# A nanobody against a type III secretion chaperone

The target was a type III secretion system chaperone from Prosthecomicrobium hirschii, possibly a single domain of it. The site was built mainly from strands and loops, with charged residues lying beside hydrophobic patches.

Target sequence: MAIEDLVKELGRQMNLPLALDRQRGCRLVFDERWTVDIETAEDREDRVYLTAPIGPVPAGTGAALLREMLSANLYGRGTAGAALALDPVRNAVVVQRILPADRLDFATFQRAIEDLIDAARTWRERFAAGDGTTANAAGADPAAFEASAIRV

Starting nanobody (VHH), 122 residues: QVQLVESGGGLVQAGGSLRLSCAASGSLFDFLSLGWYRQAPGKQRELVAVIRGVGRIKYADSVEGRSTISSDNAKNTVYLQLSSLKPEDTAVYYCNALTGTRIGGGPGEDYWGQGTQVTVSS

Predicted starting complex, target first:
């Protein structure tokens, strides 16, 4: 399916009129705190970019956290097939999945979005834990992802 | 409900520099796209620079190499640094932001500031 059709079908399942904007992107906001950006580029329409922001780079971020992020990227093992990345423009950590647009079906597209949000939740919780000084489970309750329609 | 307020415009000599600022009423992370457009008298509004999605910046050809877009998340502010200014850069410069579609809300919205005048004299 073309990206326009995938976004339209996602909107149909969520009962929302989703479409790409004039810059060929669509941002979904869930539960006021979870964001998924769906994008293509004018010069790379053969790819779909799915991005979930995790948060600003924590102050005093050390080599150990960056090393952990790089390790999590190996084979997509710690990122559910996405990649952790540093966005230097917005000074933020994101998780991103790049899908080939050719032969991308809706089930694969939807699964990739769900996996991306799960990875973002995991890493947002990891960042909330910080230096390990807050080792209790209290940092483990960013609001649960509630978009059940996207899982249907 | 999103408010964008531009500042930093003014009169400058050719070859000079300016930094434009755009203060947003909310977090910059609320926007898929943040950028600057300009409109010279009698012309269509045109892109100058945009931060698009994550980690992507696009510049208009006319300002590439002489402009830098950046952001400060703590101040909810987007900047456009222009250097080597030319008389053809004379225009009203507008800040622009695009939001996302919310569950239970409407489609994403397009927000514009009121603009700030830049005049480049020879």
């Amino acid at each position: 399916m073309a990206i326009e059709d995938l976004v339209k079908e996602l909107g149909r399942q969520m009962n929302l009129p989703l479409a790409l904007d004039r810059q060929r992107g669509c941002r979904l906001v869930f539960d006021e705190r979870w964001t998924v950006d769906i994008e293509t580029a004018e010069d790379r329409e053969d790819r779909v970019y799915l991005t979930a922001p995790i948060g600003p780079v924590p102050a005093g971020t050390g080599a150990a956290l960056l090393r952990e992020m790089l390790s999590a990227n190996l084979y997509g093992r710690g990122t559910a097939g996405a990649a952790l990345a540093l966005d230097p423009v917005r000074n933020a950590v994101v998780v991103q999945r790049i899908l080939p647009a050719d032969r991308l079906d809706f089930a694969t597209f939807q699964r990739a979005i769900e996996d991306l949000i799960d990875a973002a939740r995991t890493w947002r919780e990891r960042f909330a834990a910080g230096d390990g000084t807050t080792a209790n489970a209290a940092g483990a309750d960013p609001a649960a992802f509630e978009a059940s329609a996207i899982r249907v | 409900q999103v408010q964008l307020v531009e500042s930093g415009g003014g009169l400058v000599q050719a070859g000079g520099s300016l930094r434009l600022s755009c203060a947003a009423s909310g977090s910059l992370f609320d926007f898929l796209s943040l950028g600057w457009y300009r409109q010279a008298p009698g012309k269509q509004r045109e892109l100058v620079a945009v931060i698009r999605g994550v980690g992507r910046i696009k510049y208009a050809d006319s300002v590439e190499g002489r402009s830098t877009i950046s952001s400060d998340n703590a101040k909810n502010t987007v900047y456009l640094q222009l250097s080597s200014l030319k008389p053809e850069d004379t225009a009203v410069y507008y800040c622009n932001a695009l939001t996302g579609t919310r569950i239970g809300g409407g489609p994403g919205e397009d927000y514009w500031g009121q603009g700030t005048q830049v005049t480049v004299s020879s």

All structures and binding outcomes here came from prediction, and none was measured. Numbering runs sequentially along each chain and does not follow an antibody scheme.

In the starting model, the binder's CDR1 backbone hydrogen-bonded to target R27 and R90. CDR2 combined packing around target V89 with salt bridges to acidic residues, while CDR3 paired its backbone with the target strand carrying R27 and V29. Each mutant was made from, and compared with, the current lead, meaning the best design so far.

## CDR2 and the neighbouring loops

The first mutation was I to L at position 57; relative to the current lead, predicted binding was essentially unchanged. Both side chains rested against target V89, which suggested that this CDR2 contact accepted either branching pattern. I57 was retained.

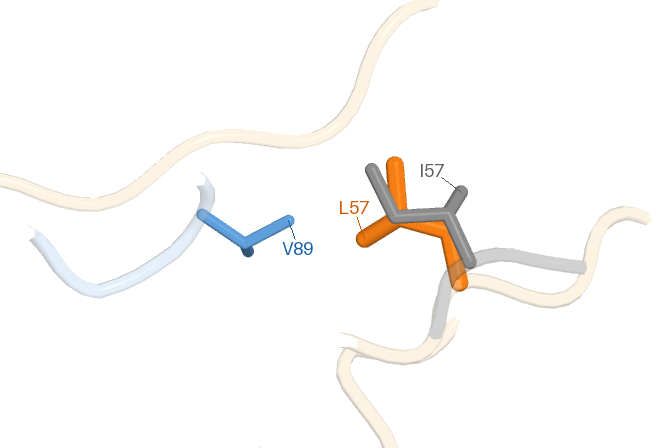
I to L at binder position 57 beside target V89, with the old side chain gray, the new one orange and the target blue. The close-ups each come from a single predicted structure, whose polar contacts are dashed; the text goes by what most predictions agree on, which may be fewer bonds.

When G to K at position 55 was applied, predicted binding went down. The backbone of G55 had hydrogen-bonded to target D87, and the mutant could not be placed reliably. Lysine might seem a natural partner for aspartate, but this part of CDR2 may have needed glycine's small size or flexibility. G55 stayed.

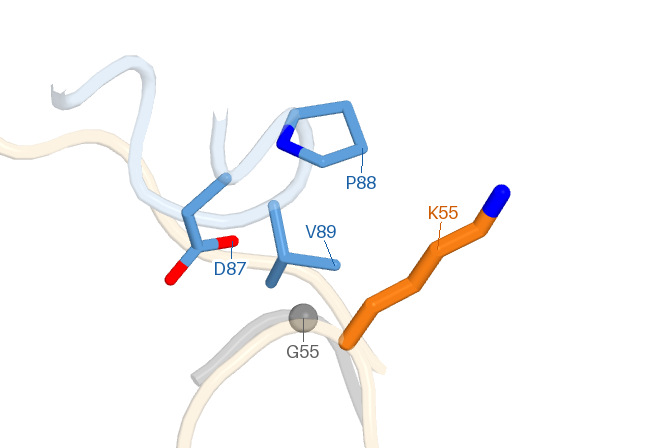
G to K at position 55, with target D87, P88 and V89.

F to W at position 31 left modelled binding flat against the current lead. This CDR1 residue bonded to target R27 and R90 through its backbone, whichever ring it carried. Elsewhere, binder N73 gained packing against target R90 as binder I51 lost it, and binder R56 lost its salt bridge to target E39. The mutation was not kept.

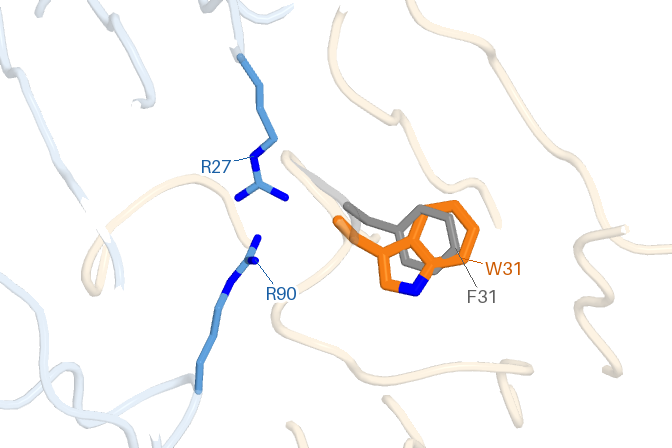
F to W at position 31, with target R27 and R90.

Given V to L at position 54 and R to S at position 102, the mutant was expected to fall short of the current lead. V54 in CDR2 had nestled against target T51, D87 and V94, and R102 in CDR3 had lain against target V29. No dependable pose emerged, so the loss could not be assigned to either mutation. Both were dropped.

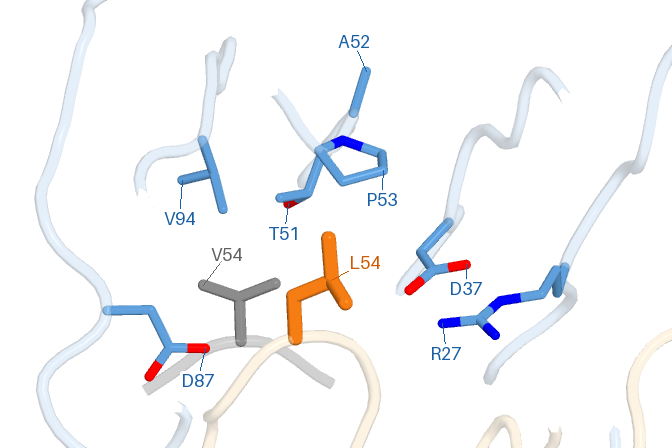
V to L at position 54, with target residues including T51, D87 and V94.

Against the target, the mutant with V to I at position 50 was predicted to perform on par with the current lead. Valine had only grazed target Q23, whereas the larger isoleucine packed against it. The added CDR2 contact brought no evident benefit, and V50 remained.

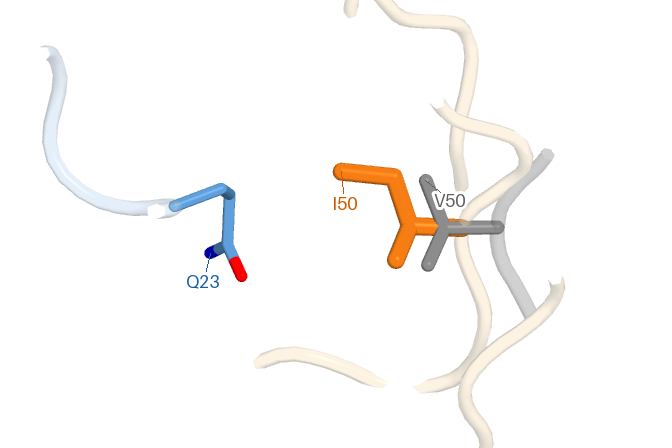
V to I at position 50, with target Q23.

## The CDR3 strand pairing and the CDR2 patch

Next came G to R at position 100; relative to the current lead, predicted binding deteriorated sharply. G100 had brushed target R27 and sat just before the CDR3 residues that paired with the target strand. The mutant had no trustworthy pose and was discarded. A bulky side chain may have disturbed that pairing, perhaps with added repulsion between the arginines.

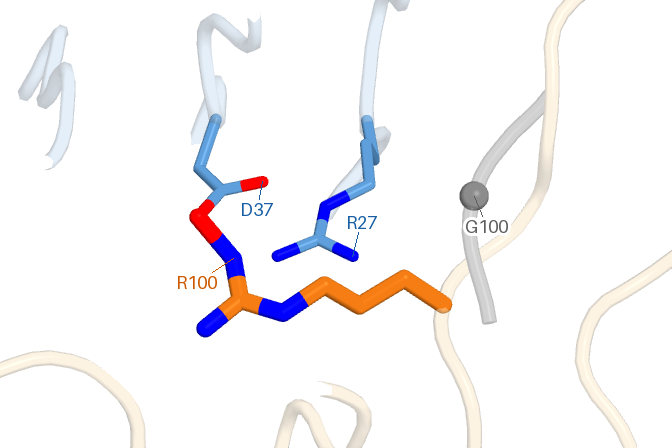
G to R at position 100, with target R27 and D37.

When G to H at position 55 and T to K at position 101 were applied together, computed binding went down. G55 had bonded to target D87, while T101 had packed against target L16 and L18 and shared backbone hydrogen bonds with R27 and V29. The mutant's placement was uncertain, and neither mutation was kept. The result fitted a preference for glycine at 55, although a charge beside the target's leucines could also have been costly.

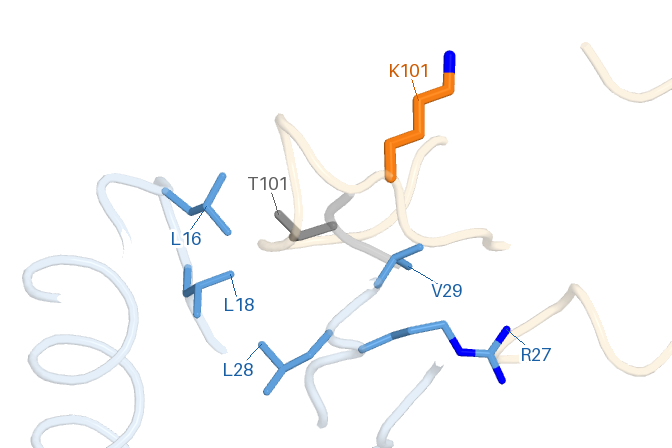
T to K at position 101, with target L16, L18, R27, L28 and V29.

I to N at position 51 brought predicted binding down from that of the current lead. I51 had leaned on target V89 and R90, and the mutant yielded no convincing pose. A shorter, polar amide was probably a poor substitute for hydrocarbon beside valine and the aliphatic stem of arginine. I51 stayed.

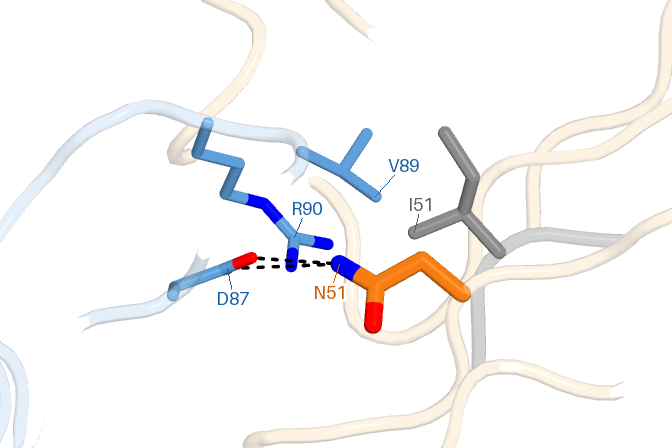
I to N at position 51, with target D87, V89 and R90.

Given V to I at position 54, the mutant was expected to equal the current lead in binding. Isoleucine preserved the packing against target T51, D87 and V94, although the salt bridge from binder R56 to target E39 disappeared. The site apparently had room for a slightly larger beta-branched residue, but V54 was retained.

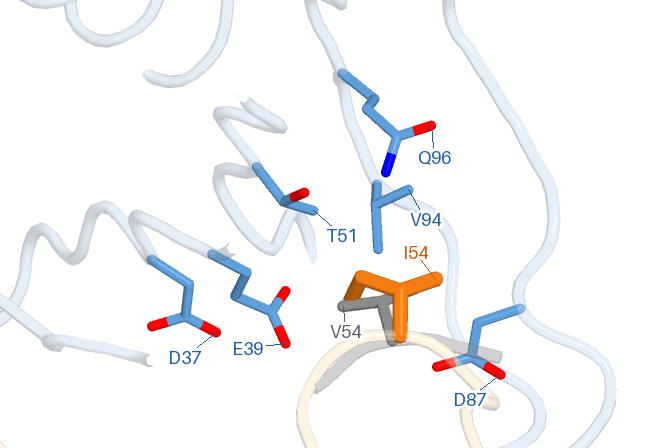
V to I at position 54, with target residues including E39, T51, D87 and V94.

## CDR1 and CDR3 around the target strand

The mutant with S to R at position 33 and G to K at position 100 performed worse than the current lead in the prediction. S33 had lightly touched target Q23 and R90, as G100 had touched R27. The nanobody now adopted a different pose, in which R33 had no stable partner and K100 only grazed target D118. Long, positive side chains may have been hard to fit near the target's arginines, but their effects were not separated. Both were rejected.

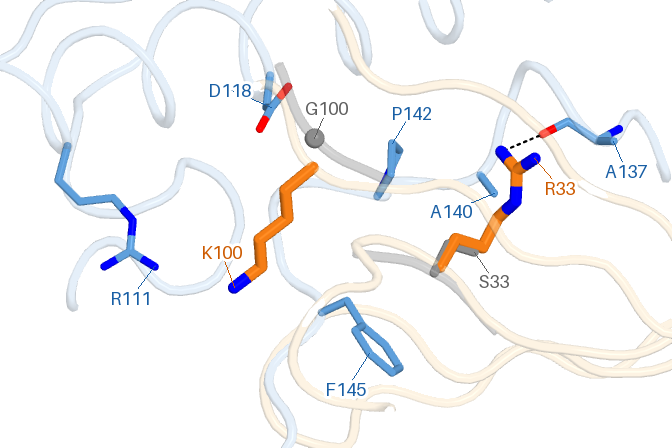
S to R at position 33 and G to K at position 100, with the old binder laid onto the new pose and target residues including R111, D118 and F145.

Another mutant combined G to P at position 100 with R to Y at position 102; relative to the current lead, modelled binding deteriorated. P100 packed against target R27 and V29, and Y102 kept the contact with V29. Binder F31 and R56 also gained packing against target R33 and Y49, respectively. However, binder L28 lost its backbone bond to target R90, and binder F29 lost both its bond to R27 and its packing against A92. These CDR1 losses may have outweighed the gains, and the pair was dropped.

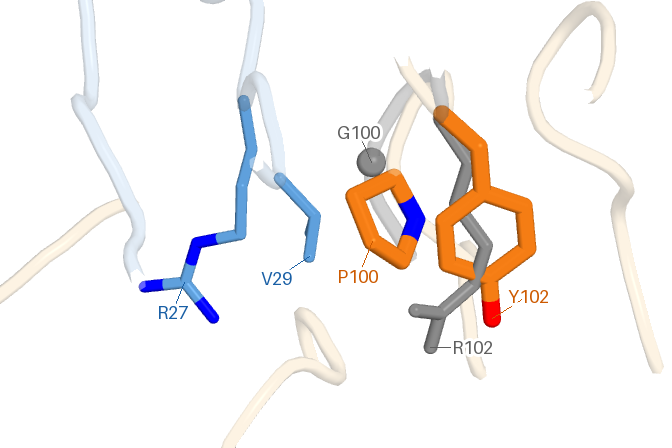
G to P at position 100 and R to Y at position 102, with target R27 and V29.

When F to W at position 29 and L to M at position 98 were applied, predicted binding went up. W29 kept the backbone bond to target R27 and the packing against A92, and its larger ring system also lay against R90, which binder I51 no longer packed against. M98 met target D21, as leucine had. An indole suits the flat end of an arginine, which offered a plausible explanation, but neither mutation was tested alone. Both entered the current lead.

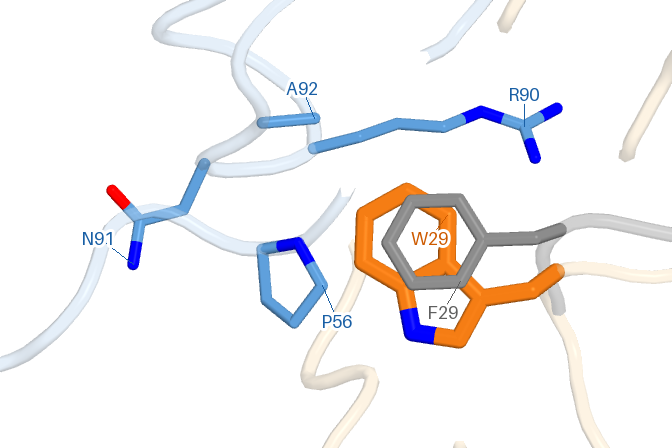
F to W at position 29, with target P56, R90, N91 and A92.

S to N at position 33 raised computed binding above that of the current lead. Serine had scarcely reached target R90, whereas asparagine hydrogen-bonded to D21 and packed against Q23. Binder W29 and L34 gained contacts with target P56 and R90, respectively, while binder I103 lost one with target L16. A neutral amide seemed to have the reach and polarity for this target loop, and N33 was carried forward.

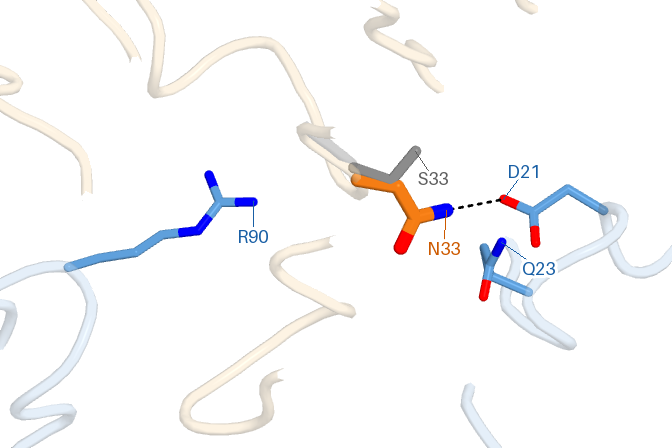
S to N at position 33, with target D21, Q23 and R90.

Given Y to T at position 111, the mutant was expected to match the current lead. Neither residue at this CDR3 position held a lasting contact with the target, which probably explained why removing the ring mattered so little. Y111 stayed.

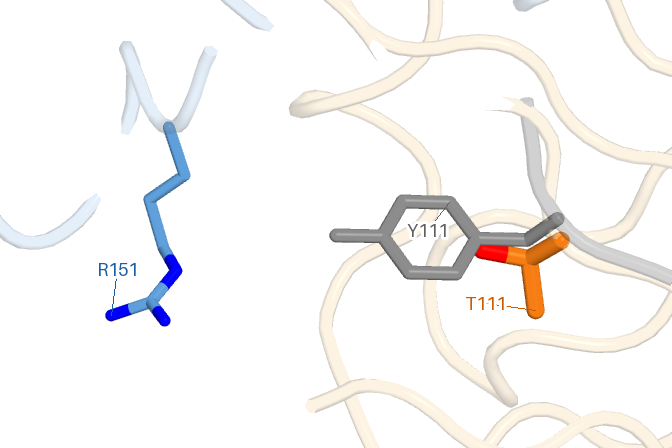
Y to T at position 111, with target R151.

Against the target, the mutant with L to S at position 32 was predicted to perform better than the current lead. L32 had packed against target G25, C26, R27 and D37, with a backbone bond to R90. Serine kept only the R27 contact. Packing was also lost between binder L34 and target R90, and between binder V54 and target V94. The contacts did not explain the gain, though a small polar residue may have suited the charged surroundings. S32 joined the current lead.

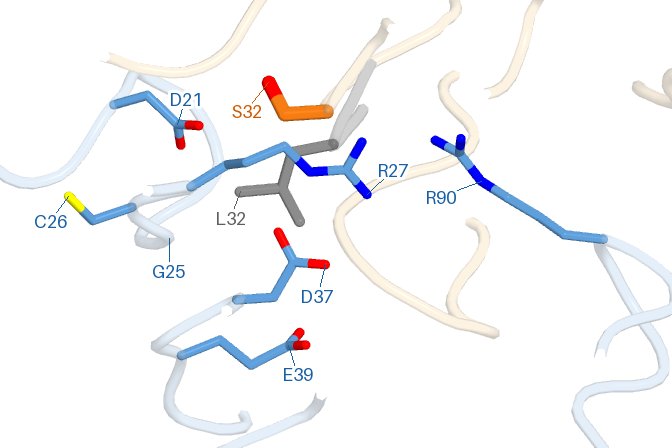
L to S at position 32, with target residues including G25, C26, R27, D37 and R90.

Then came T to V at position 101 with I to M at position 103; relative to the current lead, predicted binding remained about the same. Both positions kept their backbone pairing with the target strand. V101 added target L16 and P17 to its L18 contact, and M103 added L16 to M14 and F30. Binder V54 regained target V94, and binder P107 met target P17. The extra hydrophobic packing gave no clear advantage, so neither mutation was kept.

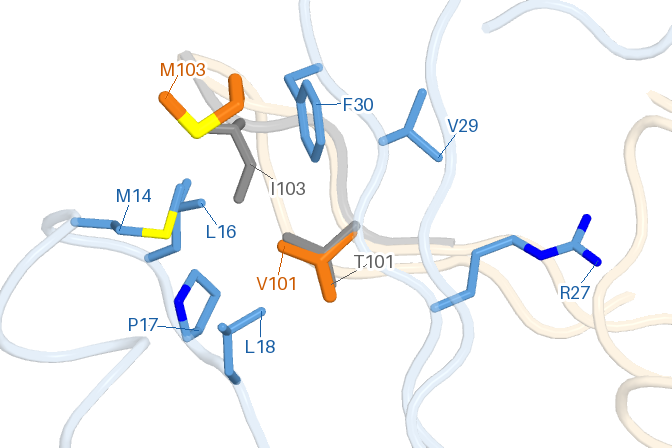
T to V at position 101 and I to M at position 103, with target residues including M14, L16, P17, L18 and F30.

## The whole interface

The best design carried F to W at position 29, L to S at position 32, N in place of S at position 33, and L to M at position 98. It was predicted to bind far better than the starting nanobody, with moderate confidence in the modelled interface.

Final sequence: QVQLVESGGGLVQAGGSLRLSCAASGSLWDFSNLGWYRQAPGKQRELVAVIRGVGRIKYADSVEGRSTISSDNAKNTVYLQLSSLKPEDTAVYYCNAMTGTRIGGGPGEDYWGQGTQVTVSS

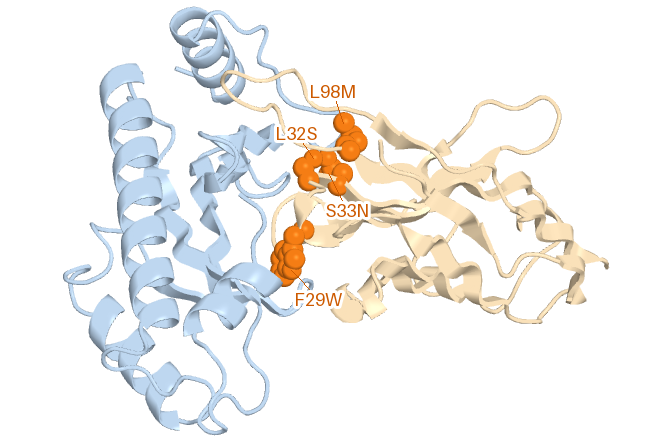
The final complex, with the target pale blue, the binder pale orange and the side chains that differ from the start as orange spheres.

The predictions favored a binder whose CDR1 backbone bonded to target R27 and R90, with a small polar serine at 32 and a neutral amide at 33 facing target D21 and Q23. They also favored a large aromatic at 29 together with methionine at 98.

In CDR3, binder positions 101 and 103 carried the strand pairing, with uncharged side chains against the target's hydrophobic patch. In CDR2, the favored designs had aliphatic residues at 51 and 57 beside target V89, and a beta-branched residue at 54. Salt bridges from binder K58 to target E42 and from binder D110 to target R22 were present in both the starting and final models, but were never tested.

The predictions argued against a polar amide at binder position 51 and against replacing G55 or G100. Every mutant that lost either glycine fared worse, although only lysine at 55 and arginine at 100 were tested alone. Extra packing was not enough in itself to improve predicted binding.